# Design review: a minibinder against nitrogen regulatory protein PII

The target was PII from Burkholderiales, a signalling protein that regulates nitrogen metabolism.

Target sequence: MKEIKAIIRPVRLDDVREALGQVAGFPGMTITHVEGCSSPARHQPHDFKEELLDYSPKVRIDIVIDDQYAKAVYDTIKRVASTKHVGDGIVWMNTIDQFDYIWQPDS

Its site combined a helical stretch bearing Phe48, Lys49, Glu51, Leu52, Leu53 and Tyr55 with loop residues Glu35 and Pro57 and a patch from Arg9 to Asp15. The binder was a 76-residue protein of helices and strands.

Starting design: SSVFERMDEFARRLYRRYTERFTPRGATVERRRVGENRIVVVRLGGETYYVIIARALKYNPNSFFVNVYTEDELNQ

Modelled complex:
Amino acid sequence: MKEIKAIIRPVRLDDVREALGQVAGFPGMTITHVEGCSSPARHQPHDFKEELLDYSPKVRIDIVIDDQYAKAVYDTIKRVASTKHVGDGIVWMNTIDQFDYIWQPDS
Amino acid sequence: SSVFERMDEFARRLYRRYTERFTPRGATVERRRVGENRIVVVRLGGETYYVIIARALKYNPNSFFVNVYTEDELNQ
Repeated sequence: MKEIKAIIRPVRLDDVREALGQVAGFPGMTITHVEGCSSPARHQPHDFKEELLDYSPKVRIDIVIDDQYAKAVYDTIKRVASTKHVGDGIVWMNTIDQFDYIWQPDS
Repeated sequence: SSVFERMDEFARRLYRRYTERFTPRGATVERRRVGENRIVVVRLGGETYYVIIARALKYNPNSFFVNVYTEDELNQ
């Protein structure tokens, strides 16, 4: 099992959701509306307009998925979330050591 | 929540964050509304900055973006 996480521009969410709906093995996702905050300690000196834009709306996507489908989902998010501009966000993937449904019926 | 509720929440948080971060540097911070747009006005060093929170009507009307303009940029 993999976990896939992304932070993307809010305007890209609907297109990402629609594209993921066409990917085999996509199990669904959790969407969280969040704020991004750029680190001023790691930035070059910039003008006050840039400081005002340190805070921006973002969307966080969380997906837990079978290993065999993870690459296709990861690549789809990376491609569809892009506007080809700096600040488009990030996508990353981890292996999950332990995964369970909270409840399943006995067979 | 509606896009307007999320825009209002973002504007309130932005006002709080700007106030905490920039008033010690001599800035003044106020909120305004012009139509559907929520605006945070920041004055610092004799310059006025308009932080405009607006719906992304052409791409996703259920989302919003944030841009900053100086007074000169708005007036052209």

All structures were computed, and changes in binding were judged from those predictions rather than measured at the bench. Each variant was compared with the working design, the best up to that point.

## 1. F65D

Binder Phe65, on strand 4, had no steady target contact. Changing it to aspartate was expected to leave affinity about the same. Asp65 only grazed target Val11, apparently adding little, and the change was set aside.

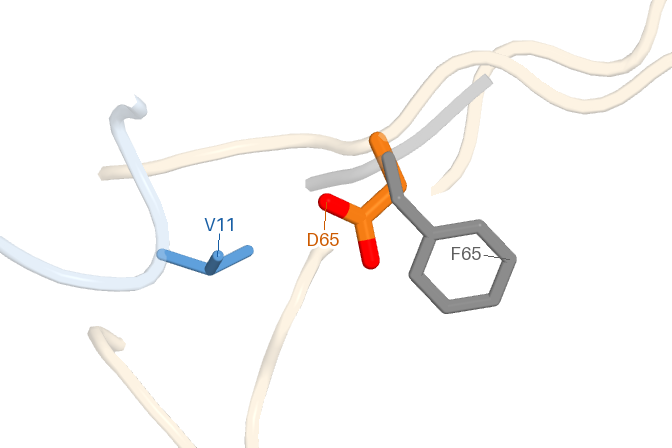
F65D beside target Val11, with the old side chain gray, the new one orange and target residues blue. In every panel, a dashed line is a polar contact in that particular model; the description keeps to bonds found in a majority of the models.

## 2. F10E

On helix 1, binder Phe10 lay against target Glu35, Ser56 and Pro57. Glutamate here was expected to reduce affinity. No reliable pose emerged, but losing the ring and placing an acid near target Glu35 may both have hurt.

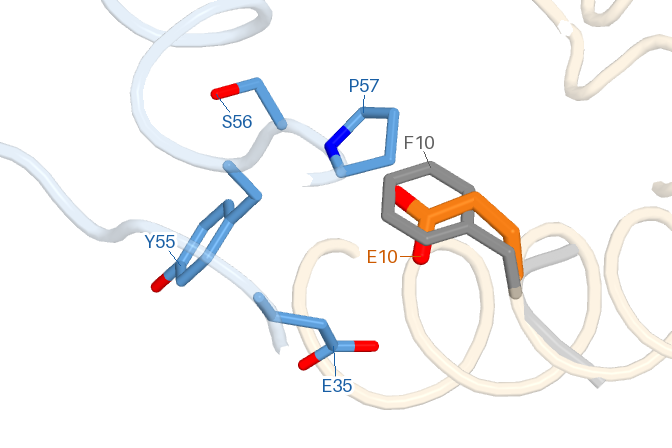
F10E laid onto the earlier pose, with target Glu35, Tyr55, Ser56 and Pro57.

## 3. F22W

Binder Phe22, further along helix 1, nestled against target Phe48, Glu51 and Leu52. Predicted affinity was reduced with tryptophan. The binder could not be placed with confidence, perhaps because the larger ring fitted poorly.

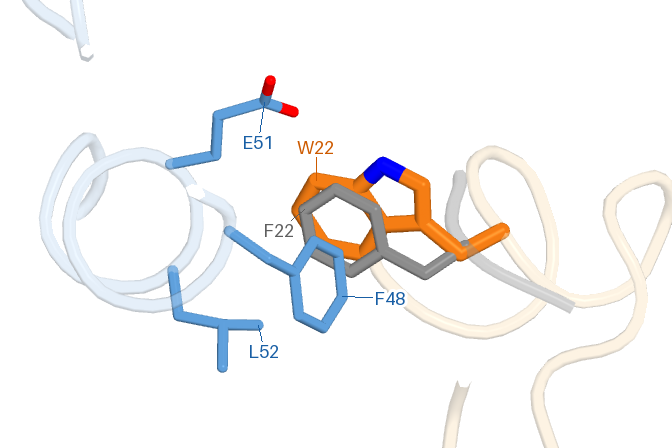
F22W with target Phe48, Glu51 and Leu52.

## 4. R21N and N60L

Binder Arg21 in helix 1 formed salt bridges with target Glu51 and Asp54, while binder loop residue Asn60 hydrogen-bonded to target Asp14. The pair of changes was expected to reduce affinity. The pose was uncertain, and removing either polar link could have contributed.

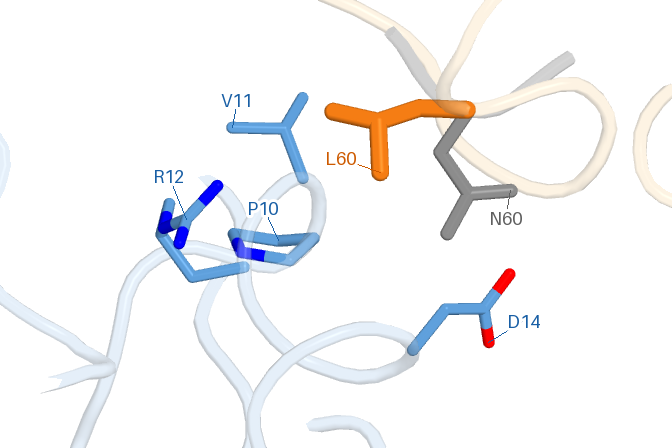
N60L laid onto the earlier pose, with target Pro10, Val11, Arg12 and Asp14.

## 5. Y18F and S63E

Binder Tyr18 in helix 1 touched target Leu52 and Tyr55 and hydrogen-bonded to the Leu52 backbone; binder loop residue Ser63 met target Pro10. Expected affinity held roughly steady, and neither change was kept. Phe18 preserved the packing without the hydrogen bond, and Glu63 brushed target Val11. The ring may matter more than its hydroxyl, though contacts also shifted elsewhere.

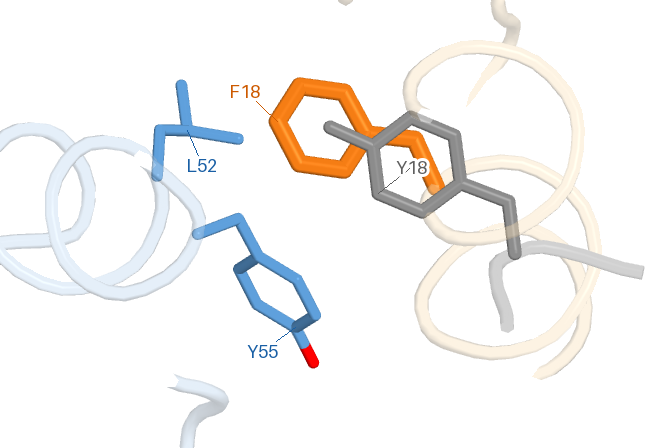
Y18F with target Leu52 and Tyr55.

## 6. L14M and L44M

Binder Leu14 (helix 1) and Leu44 (strand 2) rested on target Tyr55 and Phe48, respectively. Two methionines were expected to make little difference to affinity and were not adopted. Met44 still covered target Phe48, suggesting that a similar hydrophobic chain sufficed, while Met14 only skimmed target Leu52.

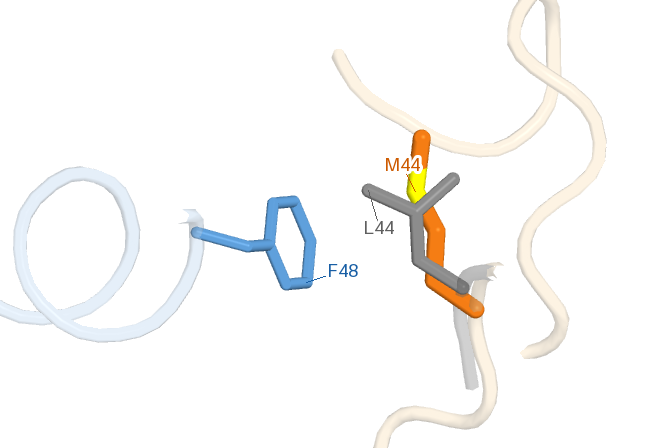
L44M with target Phe48.

## 7. V42W and L44T

On strand 2, binder Val42 and Leu44 both contacted target Phe48, and Val42 also reached target Leu52. This variant was expected to reduce affinity sharply. It had no dependable pose; crowding by tryptophan or lost hydrophobic cover with threonine could explain that.

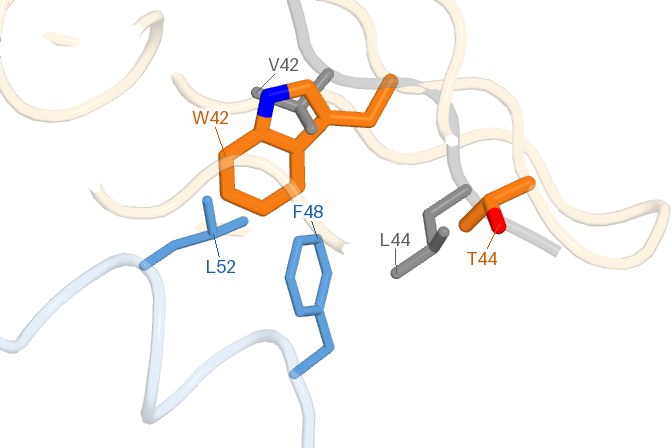
V42W and L44T laid onto the earlier pose, with target Phe48 and Leu52.

## 8. F10E and F65D

This variant replaced both binder Phe10, which lay on target Glu35, Ser56 and Pro57, and binder Phe65, which lacked a steady partner. Together the changes were expected to enhance affinity, and both entered the working design.

Glu10 kept contact with target Pro57, while Asp65 packed against target Arg9 and Val11 and formed a salt bridge with Arg9. Binder Arg13 gained a hydrogen bond to the target Tyr55 backbone, and binder Arg21 lost its salt bridges. Since neither change helped alone, removing the Phe10 ring may have let the binder settle where Asp65 could reach its partner.

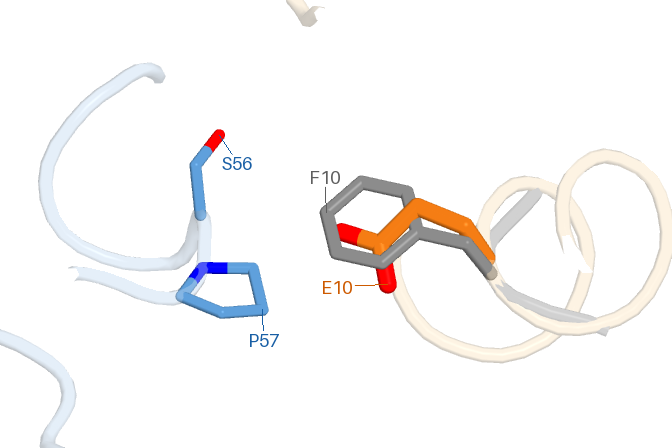
F10E with target Ser56 and Pro57, the old binder laid onto the new pose.

## 9. Y18G and V68M

Binder Tyr18 covered target Leu52 and Tyr55, and binder Val68 on strand 4 sat among target Lys49, Leu52 and Leu53. A large reduction in affinity was predicted, with no trustworthy pose. Glycine removed the ring and may have loosened the helix, while methionine may have been too long.

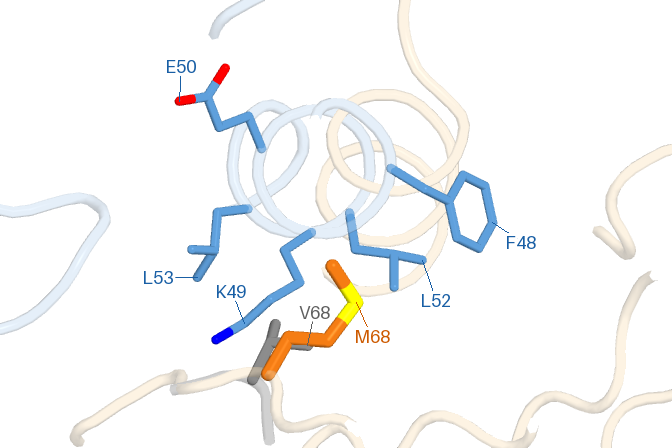
V68M laid onto the earlier pose, with target Phe48, Lys49, Leu52 and Leu53.

## 10. F64Y

Binder Phe64 on strand 4 made only glancing contact with target Val11. Adding a hydroxyl was expected to enhance affinity, and the change was carried forward. Tyr64 still scarcely reached Val11, so its contacts did not explain the gain, although binder Arg21 acquired a hydrogen bond to the target Ser38 backbone.

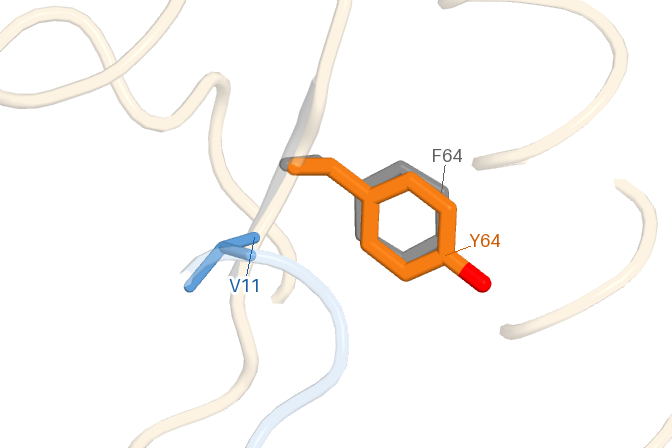
F64Y with target Val11.

## 11. Y49Q and A56V

Binder Tyr49 on strand 3 lay across target Phe48, Lys49 and Leu52; binder loop residue Ala56 touched target Val11. The changes were expected to reduce affinity greatly. Placement became uncertain, possibly through lost aromatic packing or crowding by valine.

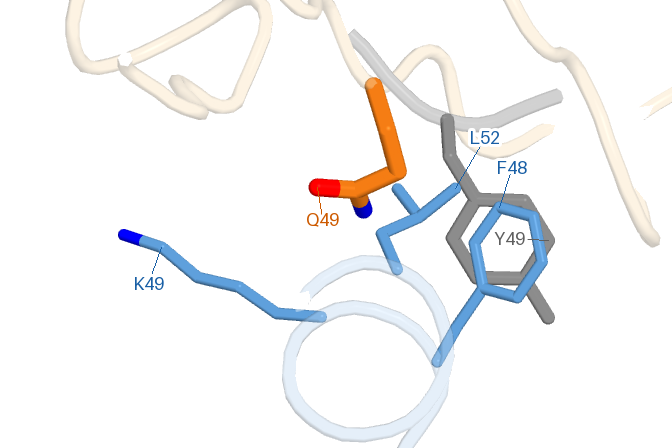
Y49Q with target Phe48, Lys49 and Leu52.

## 12. Y59Q and V68E

Binder loop residue Tyr59 leaned on target Arg12 and Thr83, and binder Val68 on target Lys49, Leu52 and Leu53. Expected affinity fell steeply, and the pose was unresolved. A charge beside two leucines was plausibly costly, as was losing the tyrosine ring.

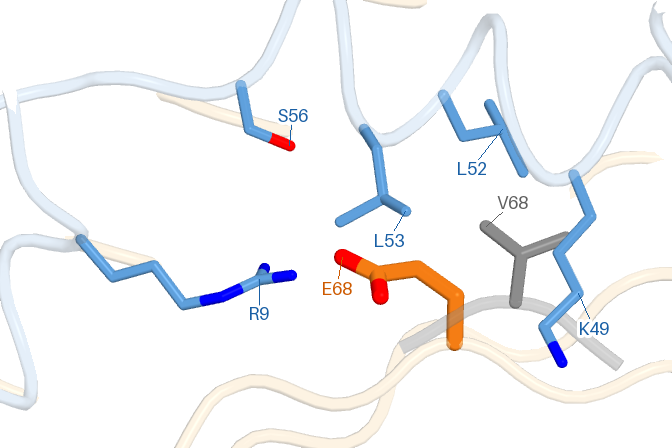
V68E with target Arg9, Lys49, Leu52, Leu53 and Ser56.

## 13. Y49G and V68A

Binder Tyr49 and Val68 shared target Lys49 and Leu52 as partners. Shortening both was expected to reduce affinity severely. No convincing complex was modelled, probably because much of the surface covering the target helix was gone.

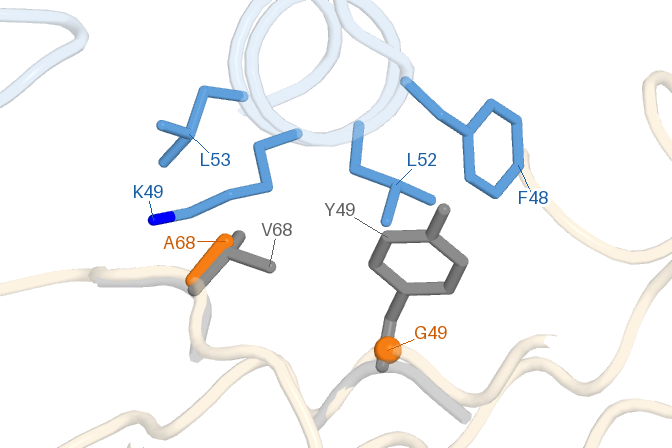
V68A and Y49G laid onto the earlier pose, with target Phe48, Lys49, Leu52 and Leu53.

## 14. Y59D and T70D

Binder Tyr59 contacted target Arg12 and Thr83, while binder Thr70 on strand 4 grazed target Lys49. With two aspartates, predicted affinity was much reduced and the pose unreliable. Nearby positive charges apparently could not offset the lost ring or the cost of shielding acids from water.

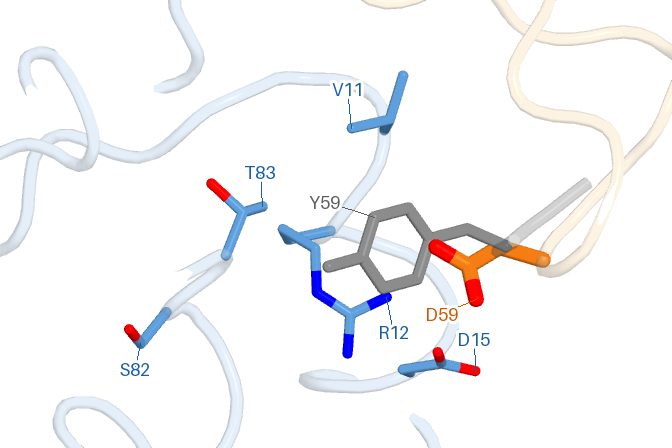
Y59D laid onto the earlier pose, with target Val11, Arg12, Asp15, Ser82 and Thr83.

## 15. R17I and S63L

Binder Arg17 in helix 1 formed a salt bridge with target Glu35 and rested on target Tyr55; binder Ser63 hardly reached target Val11. The changes were expected to enhance affinity, and both joined the working design. Ile17 gave up the bridge but retained Tyr55, and Leu63 packed against Val11. Better hydrophobic contact at either position may have been responsible.

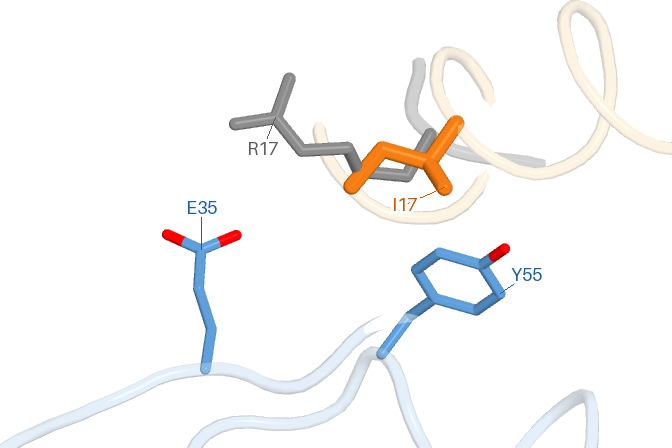
R17I with target Glu35 and Tyr55.

## 16. R13Y and V51W

Binder Arg13 in helix 1 held target Glu35 by a salt bridge and the Tyr55 backbone by a hydrogen bond; binder Val51 on strand 3 met target Leu52. This variant was expected to reduce affinity substantially. Tyr13 only hydrogen-bonded to target Glu35, while Trp51 spread over target Leu52, Leu53 and Ser56. The lost charge pairing or the added bulk may have outweighed that wider contact.

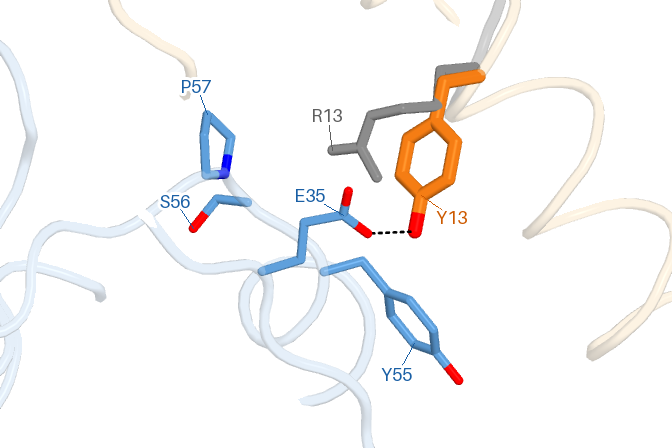
R13Y with target Glu35, Tyr55, Ser56 and Pro57.

## 17. L14Y and I17V

Binder Leu14 and Ile17 both lay against target Tyr55. Replacing them was expected to reduce affinity. Both new residues kept that partner and Tyr14 added target Ser56, but binder Val42 and Val66 lost their packing against target Leu52 and Ser56, respectively. The pair may have nudged the binder's sheet away.

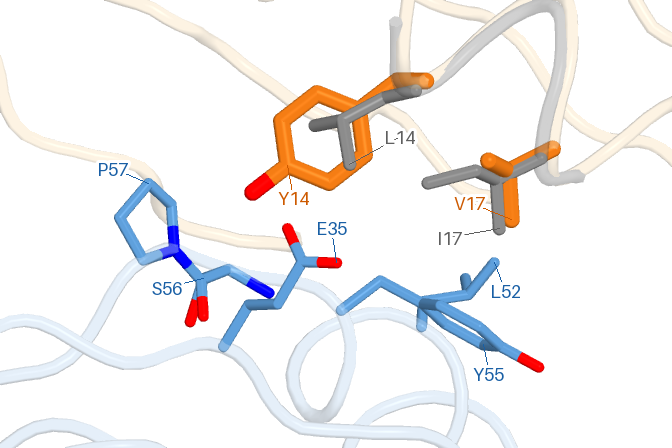
L14Y and I17V with target Glu35, Leu52, Tyr55, Ser56 and Pro57.

## The final design

Variant 15 ranked highest, carrying F10E, R17I, S63L, F64Y and F65D. Its interface was confidently modelled, and the changes were expected to enhance affinity greatly over the start.

Final sequence: SSVFERMDEEARRLYRIYTERFTPRGATVERRRVGENRIVVVRLGGETYYVIIARALKYNPNLYDVNVYTEDELNQ

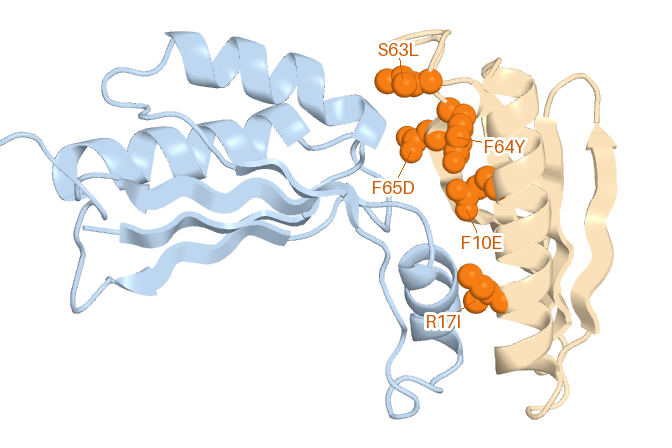
The final complex, with the target pale blue, the binder pale orange and changed side chains as orange spheres.

The predictions favored close hydrophobic cover of target Phe48, Leu52, Leu53 and Tyr55. The binder supplied it with aromatic rings at 18, 22 and 49, compact valines at 42, 51 and 68, and aliphatic chains at 14, 17 and 44. Around target Val11, the favored design placed Ala56, Tyr59, Leu63 and Tyr64.

Charge pairs bordered this core: binder Arg13, Arg25, Asp65 and Glu73 met target Glu35, Glu51, Arg9 and Lys49, respectively. Asp65 and Glu10 were favored only together. The predictions disfavored tryptophan at binder position 22 and, on evidence from paired changes, stripping rings from 18, 49 or 59, putting tryptophan at 42 or 51, or charging position 68.